# Design review: a nanobody against an Acinetobacter DUF7668 protein

The target is a DUF7668 domain-containing protein from Acinetobacter, and the sequence used may be a single domain of it. The binder is a 112-residue nanobody (VHH). All structures and binding outcomes here are computed, and none has been measured.

Target sequence: MNDNLKSLYDEGPQAIPSIWRNTIFEIVEACKNYDIGSYNQIKGIVSIDTDNFEEIISDINTYGEFLISLPDQTWESSQCIWKGDSCWHVFIDLFTISEGKSDLILFLTVEIDKNNSFSFNVNNFYVP

Starting nanobody: EVQLVESGGGLVQAGGSLRLSCVASGITIENNLVAWYRQPPGNERDWVATIHLGNTLYADSVKGRFTVSRDNAKNTLYLQMNSLEPEDTATYYCWDDYNDIWGQGTLVTVSS

Folding the sequences together gives this model.
Amino acid sequence: MNDNLKSLYDEGPQAIPSIWRNTIFEIVEACKNYDIGSYNQIKGIVSIDTDNFEEIISDINTYGEFLISLPDQTWESSQCIWKGDSCWHVFIDLFTISEGKSDLILFLTVEIDKNNSFSFNVNNFYVP
Amino acid sequence: EVQLVESGGGLVQAGGSLRLSCVASGITIENNLVAWYRQPPGNERDWVATIHLGNTLYADSVKGRFTVSRDNAKNTLYLQMNSLEPEDTATYYCWDDYNDIWGQGTLVTVSS
């Protein structure tokens, strides 16, 4: 099913493996709706408290556009990079109602544990 | 069955007003980003107005003339269109972001 898993450990940017895509979709949904309850229920999520959640999503508010649900187009350009130590840096292209593909990027970290389970930790939203 | 149904379109003279409705069934739109688009004859479908979590955003061409609103008890999105111009002539569609569904459209014709 997911042929990209072995290439995830290759040097340089790689496509987002299909096994992460639903989780990333849910992360964006929770963040764009400012819904910490839904966020903390996402399977594999690193839990977050209210103050840190508001800090993470403040960049969405400052950007000033309305995010839409991630379209399949994001998987054509979004990238992950193996960093070693069971860790990937993940960069997701975001889309807004007025712009389509936006300058705003979601940066998150994915880790794999000894049981081959993935955890997802949102770092921030930013404009490169 | 998930469905959006627009109504309220018609023929109106320039300077007039119309109120469009979009009734959702099979989904609840209260927390979703929902939007109005329009397609002028022979042209692309253009974004018009959006409401999400009580916040609104408008295309520059309609600011100050159009107002988007939502009645959550009726599961209905509205577009109040004032000071209509012939350039507003289009088929108007509602769209629900999360479910990626469109209504069938309602035609608005503004005569000079």

The site combines the target's helical residues F25, E29, K32 and N33 with its loop residues Y34, E65, F66, L67, I68, S69, I97 and S98. Numbering runs sequentially along each chain and follows no antibody scheme. Each candidate is made from the template, meaning the best design so far, and compared with it. Mutations are always in the binder.

Candidate 1. The mutations are N to I at position 31 in CDR1 and T to P at position 50 in CDR2. N31 only grazes the target's N33, while T50 rests against its F66. The predicted effect is to improve binding, and this becomes the template. I31 remains marginal, but P50 reaches both F66 and I97 of the target. The binder's L33 gains contact with target I68 and I97, while its Y37 loses I97. A closer nonpolar fit may explain the gain, though neither mutation is tested alone.

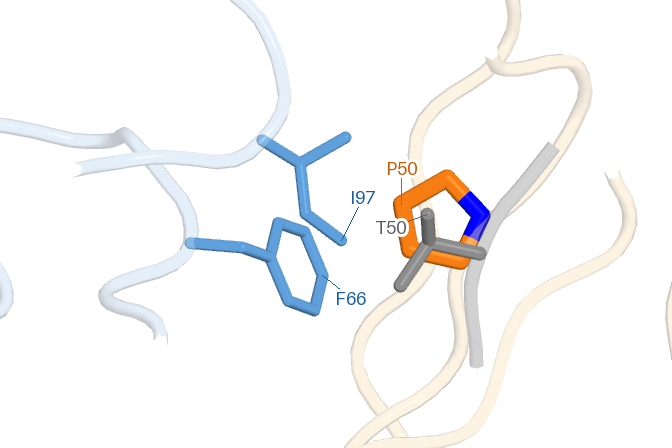
T to P at position 50 beside target F66 and I97, with the old side chain gray, the new one orange and target residues blue. Only one of the repeated predictions is pictured each time, with dashes for its possible hydrogen bonds; some don't hold up in repeat predictions, and the text doesn't count them.

Candidate 2. L to V at position 53 in CDR2 accompanies D to L at position 97 in CDR3. L53 lies against target N33 and Y34. D97 forms a salt bridge with target K32, packs against I68 and S69, and hydrogen-bonds to S69, including its backbone; it also sits near the like-charged E29. Computed scoring places the pair far below the template. No reliable binding pose emerges. Leucine cannot supply aspartate's polar bonds, a plausible cause, although the shorter valine may contribute.

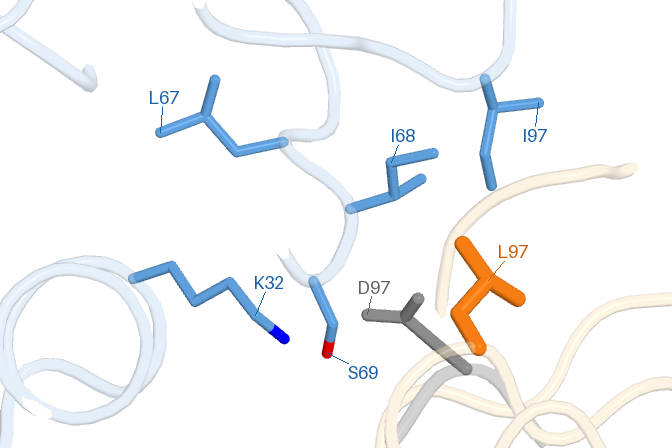
D to L at position 97, overlaid on the earlier design's pose, near target K32, I68 and S69.

Candidate 3. CDR2 takes I to L at position 51 and H to Y at position 52. I51 just brushes target F66, whereas H52 packs against K32, N33 and F66 and hydrogen-bonds to N33. This variant is predicted to be a much weaker binder. Y52 keeps the N33 and F66 interactions but loses K32, and L51 has no consistent contact. The binder's L33 also loses target F66, I68 and I97, suggesting that the larger ring or its altered neighbor disturbs the nearby packing.

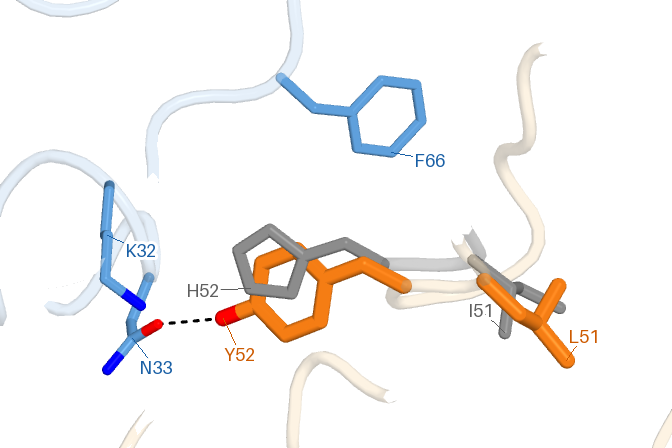
H to Y at position 52 and I to L at position 51, with target K32, N33 and F66.

Candidate 4. This pairs A to M at position 35 in CDR1 with D to Q at position 97. A35 sits at the edge of contact with target I97, and D97 bonds to K32 and S69. The mutations are expected to lower affinity sharply. The complex cannot be modelled with confidence. Glutamine can hydrogen-bond but has no charge for K32, and methionine may crowd the space alanine occupies.

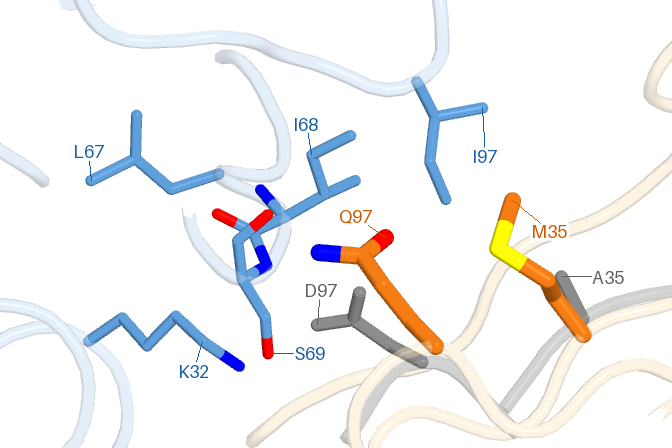
D to Q at position 97 and A to M at position 35, overlaid on the earlier design's pose, near target K32, S69 and I97.

Candidate 5. The mutations are L to S at position 33 in CDR1 and Y to S at position 98 in CDR3. L33 touches target F66, I68 and I97, and Y98 lies against the helical F25 and E29. What they do to predicted binding is reduce it greatly. The binder's placement becomes uncertain. Two small polar side chains probably leave too little surface for packing, though their shares of the loss cannot be separated.

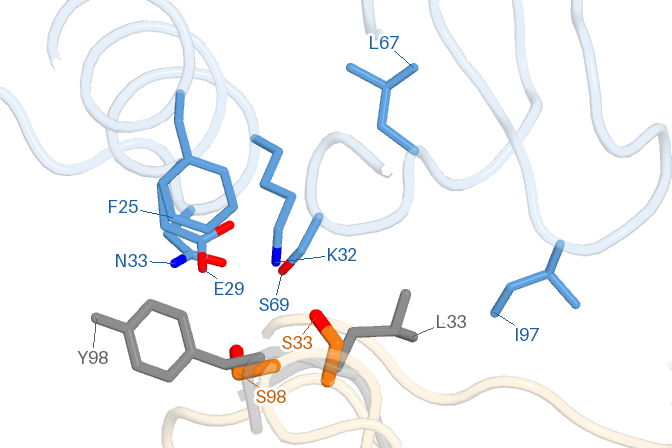
L to S at position 33 and Y to S at position 98, with target residues including F25, E29 and I97.

Candidate 6. L to W at position 33 replaces the leucine that meets target F66, I68 and I97. The calculation puts this candidate far below the template. It yields no dependable pose. Tryptophan is also hydrophobic, so the likely difficulty is fitting its broad, rigid ring where leucine sits.

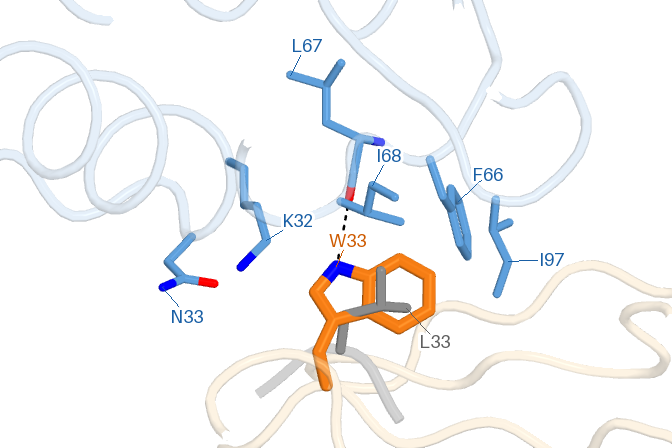
L to W at position 33, near target F66, I68 and I97.

Candidate 7. D to E at position 97 lengthens the acidic side chain that engages target K32, I68 and S69. The result is a far weaker binder in the model. E97 retains the salt bridge, the S69 hydrogen bonds and the proximity to E29, but no longer packs against S69. Elsewhere, binder L33 and W95 lose target I68, and binder L53 loses target N33. The extra methylene seems to preserve the polar bonds at the expense of the surrounding fit.

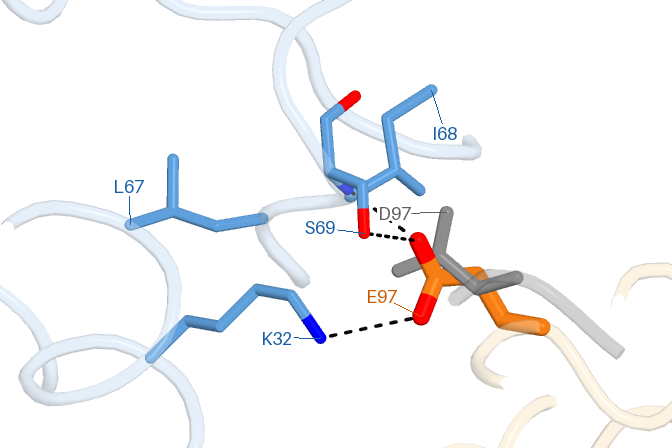
D to E at position 97, with target K32, L67, I68 and S69.

Candidate 8. L to K at position 33 exchanges the leucine against target F66, I68 and I97 for a longer, charged residue. It is expected to reduce affinity substantially. No convincing arrangement of the two proteins is found. Burying a positive charge among nonpolar residues is probably costly, especially with the target's K32 nearby.

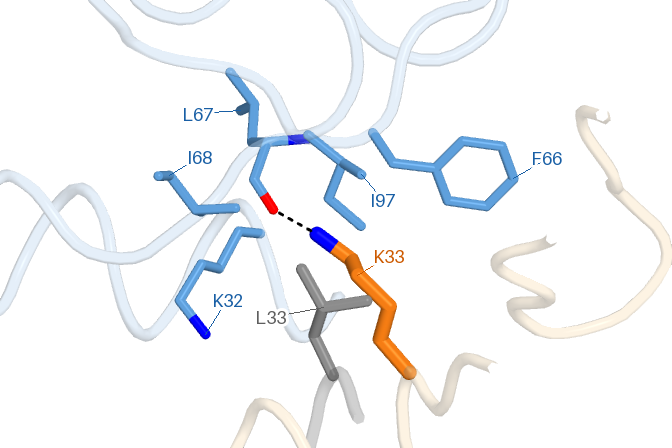
L to K at position 33, near target K32, F66, I68 and I97.

Candidate 9. P to A at position 50 comes with D to Y at position 97. P50 contacts target F66 and I97, while D97 bonds to K32 and S69. The computed effect on binding is a large reduction. The pose is left unresolved. Alanine offers less packing surface and tyrosine replaces a compact charge with a bulky ring, so either could be responsible.

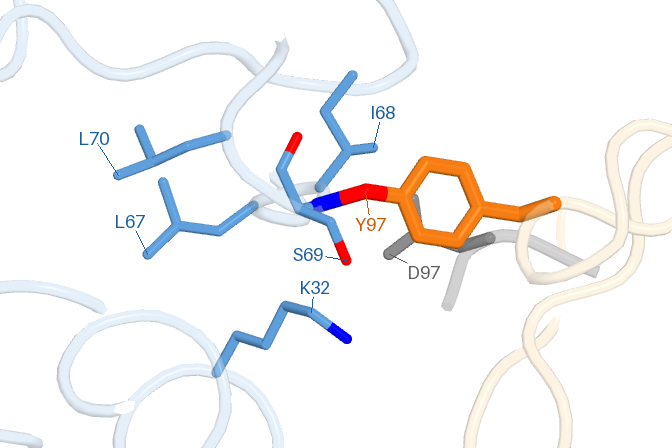
D to Y at position 97, near target K32, I68 and S69.

Candidate 10. L to M at position 57 changes a CDR2 residue that lies against target F66. Computed scoring places it above the template, and it becomes the new template, retaining I31 and P50. M57 also packs against F66 and gains no new partner, so the contacts alone do not explain the improvement. Its flexible, sulfur-containing chain may settle more comfortably on the aromatic ring.

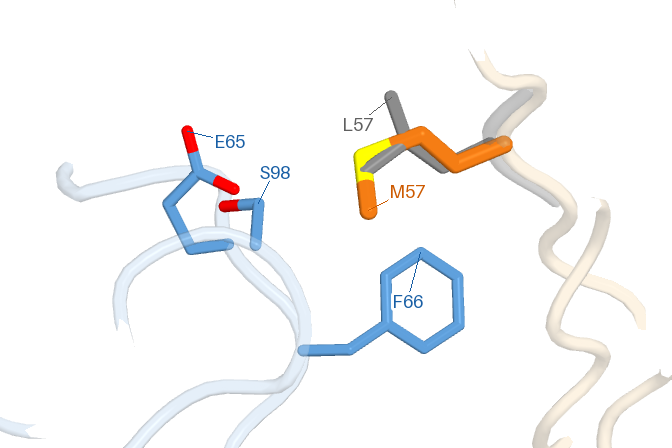
L to M at position 57, with target E65, F66 and S98.

Candidate 11. The mutations are I to L at position 31 and H to V at position 52. I31 scarcely reaches target N33, while H52 hydrogen-bonds to it and also touches K32 and F66. This variant is predicted to bind much more weakly than the template. Its position on the target is uncertain. Valine lacks both the ring and the hydrogen-bonding ability of histidine, a plausible explanation, although the mutation at 31 is not ruled out.

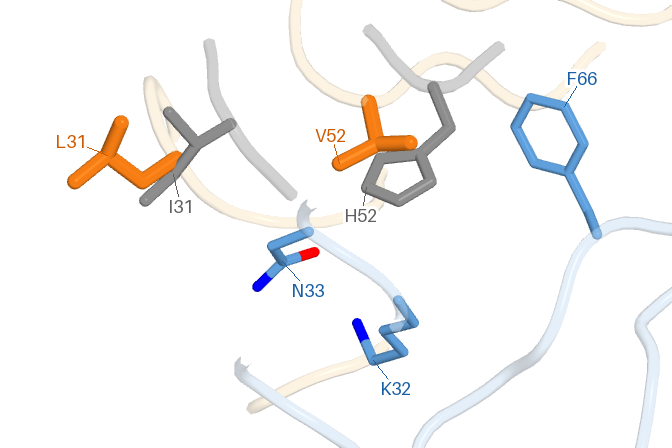
H to V at position 52 and I to L at position 31, with target K32, N33 and F66.

Candidate 12. P to E at position 50 is combined with I to Y at position 51. P50 rests on target F66 and I97, and I51 grazes F66. Together they are expected to lower affinity markedly. Both new residues keep those contacts, and binder M57 gains target E65. However, binder L33 loses target I97, W47 loses S98 and W95 loses I68. A charge against nonpolar residues, a bulkier neighbor, or both may unsettle the interface.

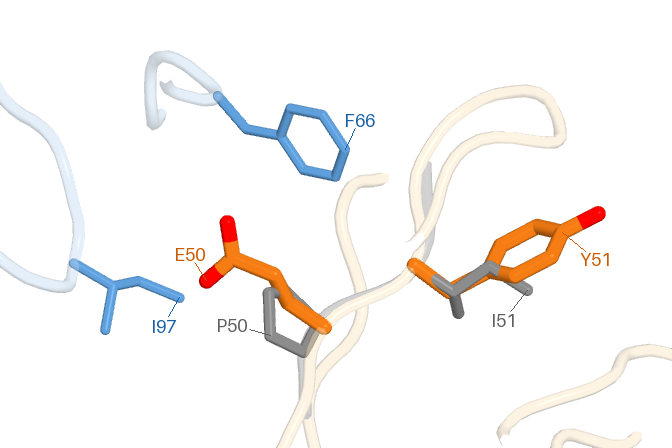
P to E at position 50 and I to Y at position 51, with target F66 and I97.

Candidate 13. A to T at position 35 enlarges a residue that only just reaches target I97. Its predicted effect is to reduce binding. T35 now packs against I97, but the binder's L33 loses target F66. The branched side chain may gain its contact by displacing a more useful one.

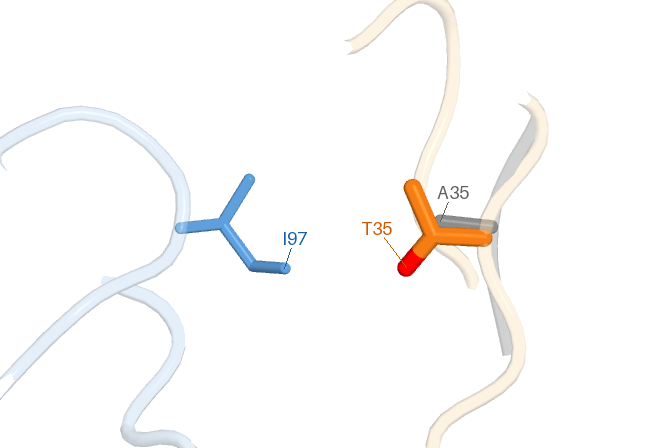
A to T at position 35, beside target I97.

Candidate 14. P to T at position 50 restores the starting residue, alongside H to N at position 52. P50 touches target F66 and I97, and H52 engages K32, N33 and F66. The calculation ranks the pair far below the template. No trustworthy pose results. Threonine is compatible with a modelled complex in the starting design, which casts suspicion on asparagine's missing ring, but the two effects are not isolated.

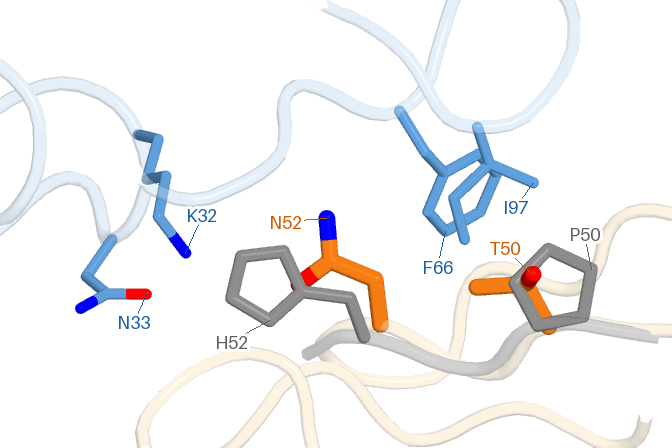
H to N at position 52 and P to T at position 50, overlaid on the earlier design's pose, with target K32, N33, F66 and I97.

Candidate 15. D to P at position 97 alters the residue bonded to target K32 and S69. This is a much weaker binder by prediction. The model cannot place it reliably. Proline removes the carboxylate and restricts the backbone, so it probably sacrifices the polar bonds and may also reshape CDR3.

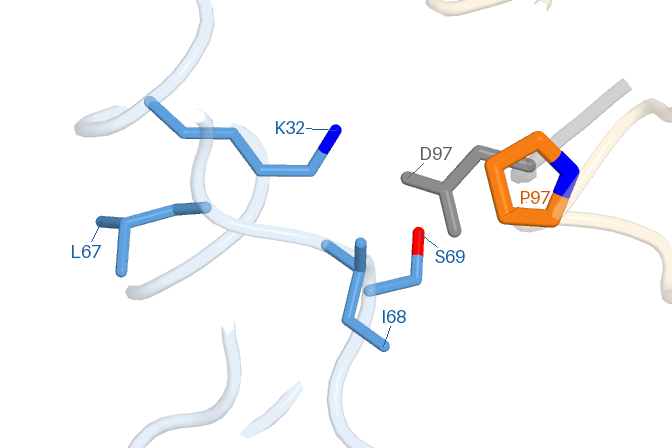
D to P at position 97, overlaid on the earlier design's pose, near target K32, I68 and S69.

Candidate 16. I to Q at position 31 puts a polar side chain where isoleucine skims target N33. It is expected to leave affinity about the same, and the template keeps I31. Q31 is equally peripheral, which suggests that the position does not need a hydrophobic residue.

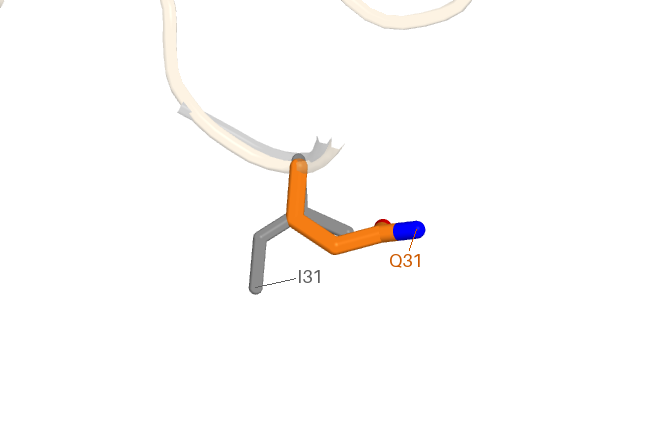
I to Q at position 31, with no target residue close enough to be drawn.

Candidate 17. L to I at position 33 moves the branch point of the side chain that contacts target F66, I68 and I97. The modelled effect is to weaken binding. I33 keeps only F66, and the binder's H52 stops packing against target N33. Since the two residues match in size and are both nonpolar, leucine's shape appears to matter.

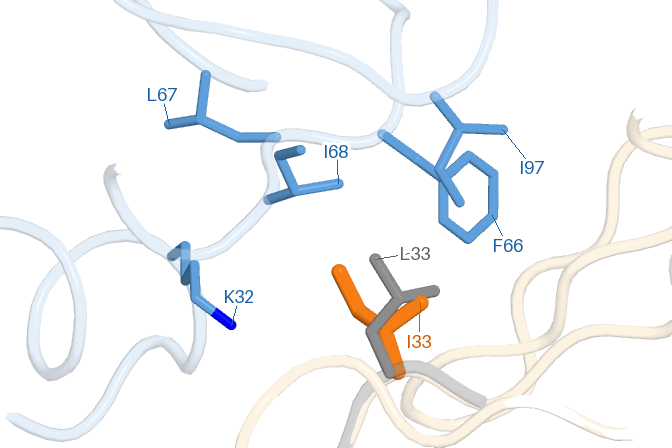
L to I at position 33, near target F66, I68 and I97.

Candidate 18. The mutations are P to V at position 50 and D to W at position 97. P50 packs against target F66 and I97, and D97 against I68 and S69 while pairing with K32. Computed scoring puts this variant far below the template. It has no well-defined pose. The loss fits the other replacements of D97, as tryptophan is large and uncharged, and it leaves valine's own effect unknown.

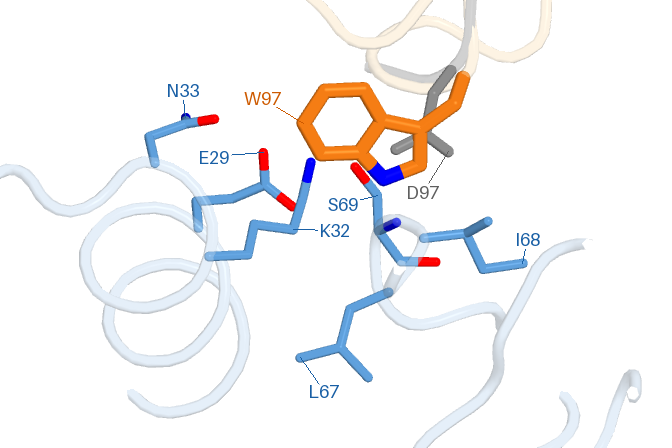
D to W at position 97, overlaid on the earlier design's pose, near target E29, K32, I68 and S69.

Candidate 19. CDR3 takes W to M at position 95 and D to Y at position 97. W95 lies against target I68 and I97, and D97 bonds to K32 and S69. The variant is predicted to be a far weaker binder. Its docking is again uncertain. Losing the aspartate could suffice, and giving up tryptophan's broad surface may add to the cost.

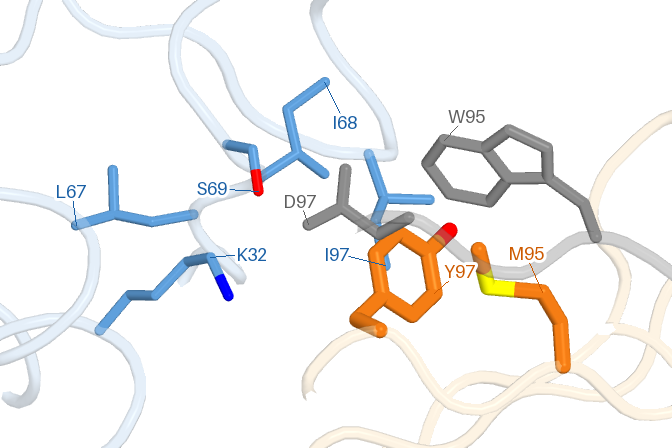
D to Y at position 97 and W to M at position 95, near target K32, I68, S69 and I97.

The best design overall is candidate 10, carrying N to I at position 31, T to P at position 50 and L to M at position 57. Its predicted binding is far better than that of the starting nanobody, and its interface is modelled with confidence.

Final nanobody: EVQLVESGGGLVQAGGSLRLSCVASGITIEINLVAWYRQPPGNERDWVAPIHLGNTMYADSVKGRFTVSRDNAKNTLYLQMNSLEPEDTATYYCWDDYNDIWGQGTLVTVSS

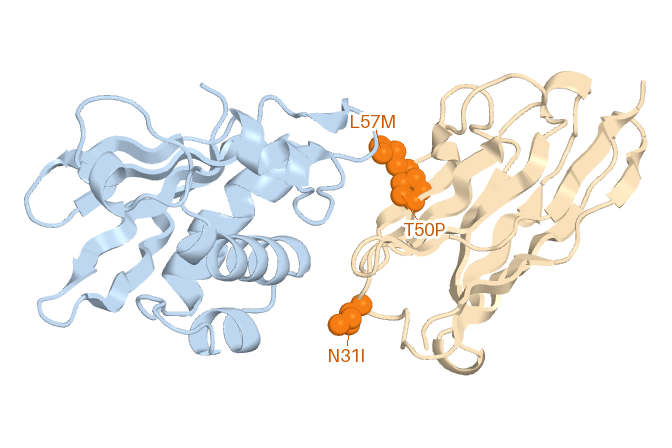
The whole final complex, with the target pale blue, the binder pale orange and the side chains that differ from the start as orange spheres.

Against this target, the predictions favor closely fitted nonpolar packing on its F66, I68 and I97. Leucine at binder position 33 reaches all of them, and is preferred to tryptophan, lysine and even isoleucine. Methionine at 57 is favored over leucine against F66, and alanine at 35 over threonine beside I97. Proline at 50 is worth retaining, although its benefit appears only in a paired change. Binder W47, L53, N55, W95 and Y98 complete the interface, but none is varied alone. Position 31 accepts either isoleucine or glutamine.

On the polar side, the predictions favor a short acidic side chain at binder position 97, where aspartate joins the target's K32 and S69. Every candidate replacing it fares far worse, including the one with glutamate. Histidine at 52, which packs against target F66 and hydrogen-bonds to N33, is also best kept, though all its replacements come with a second mutation. The changes to avoid are extra bulk, charge or altered branching at 33, enlargement at 35, and any change in charge or length at 97.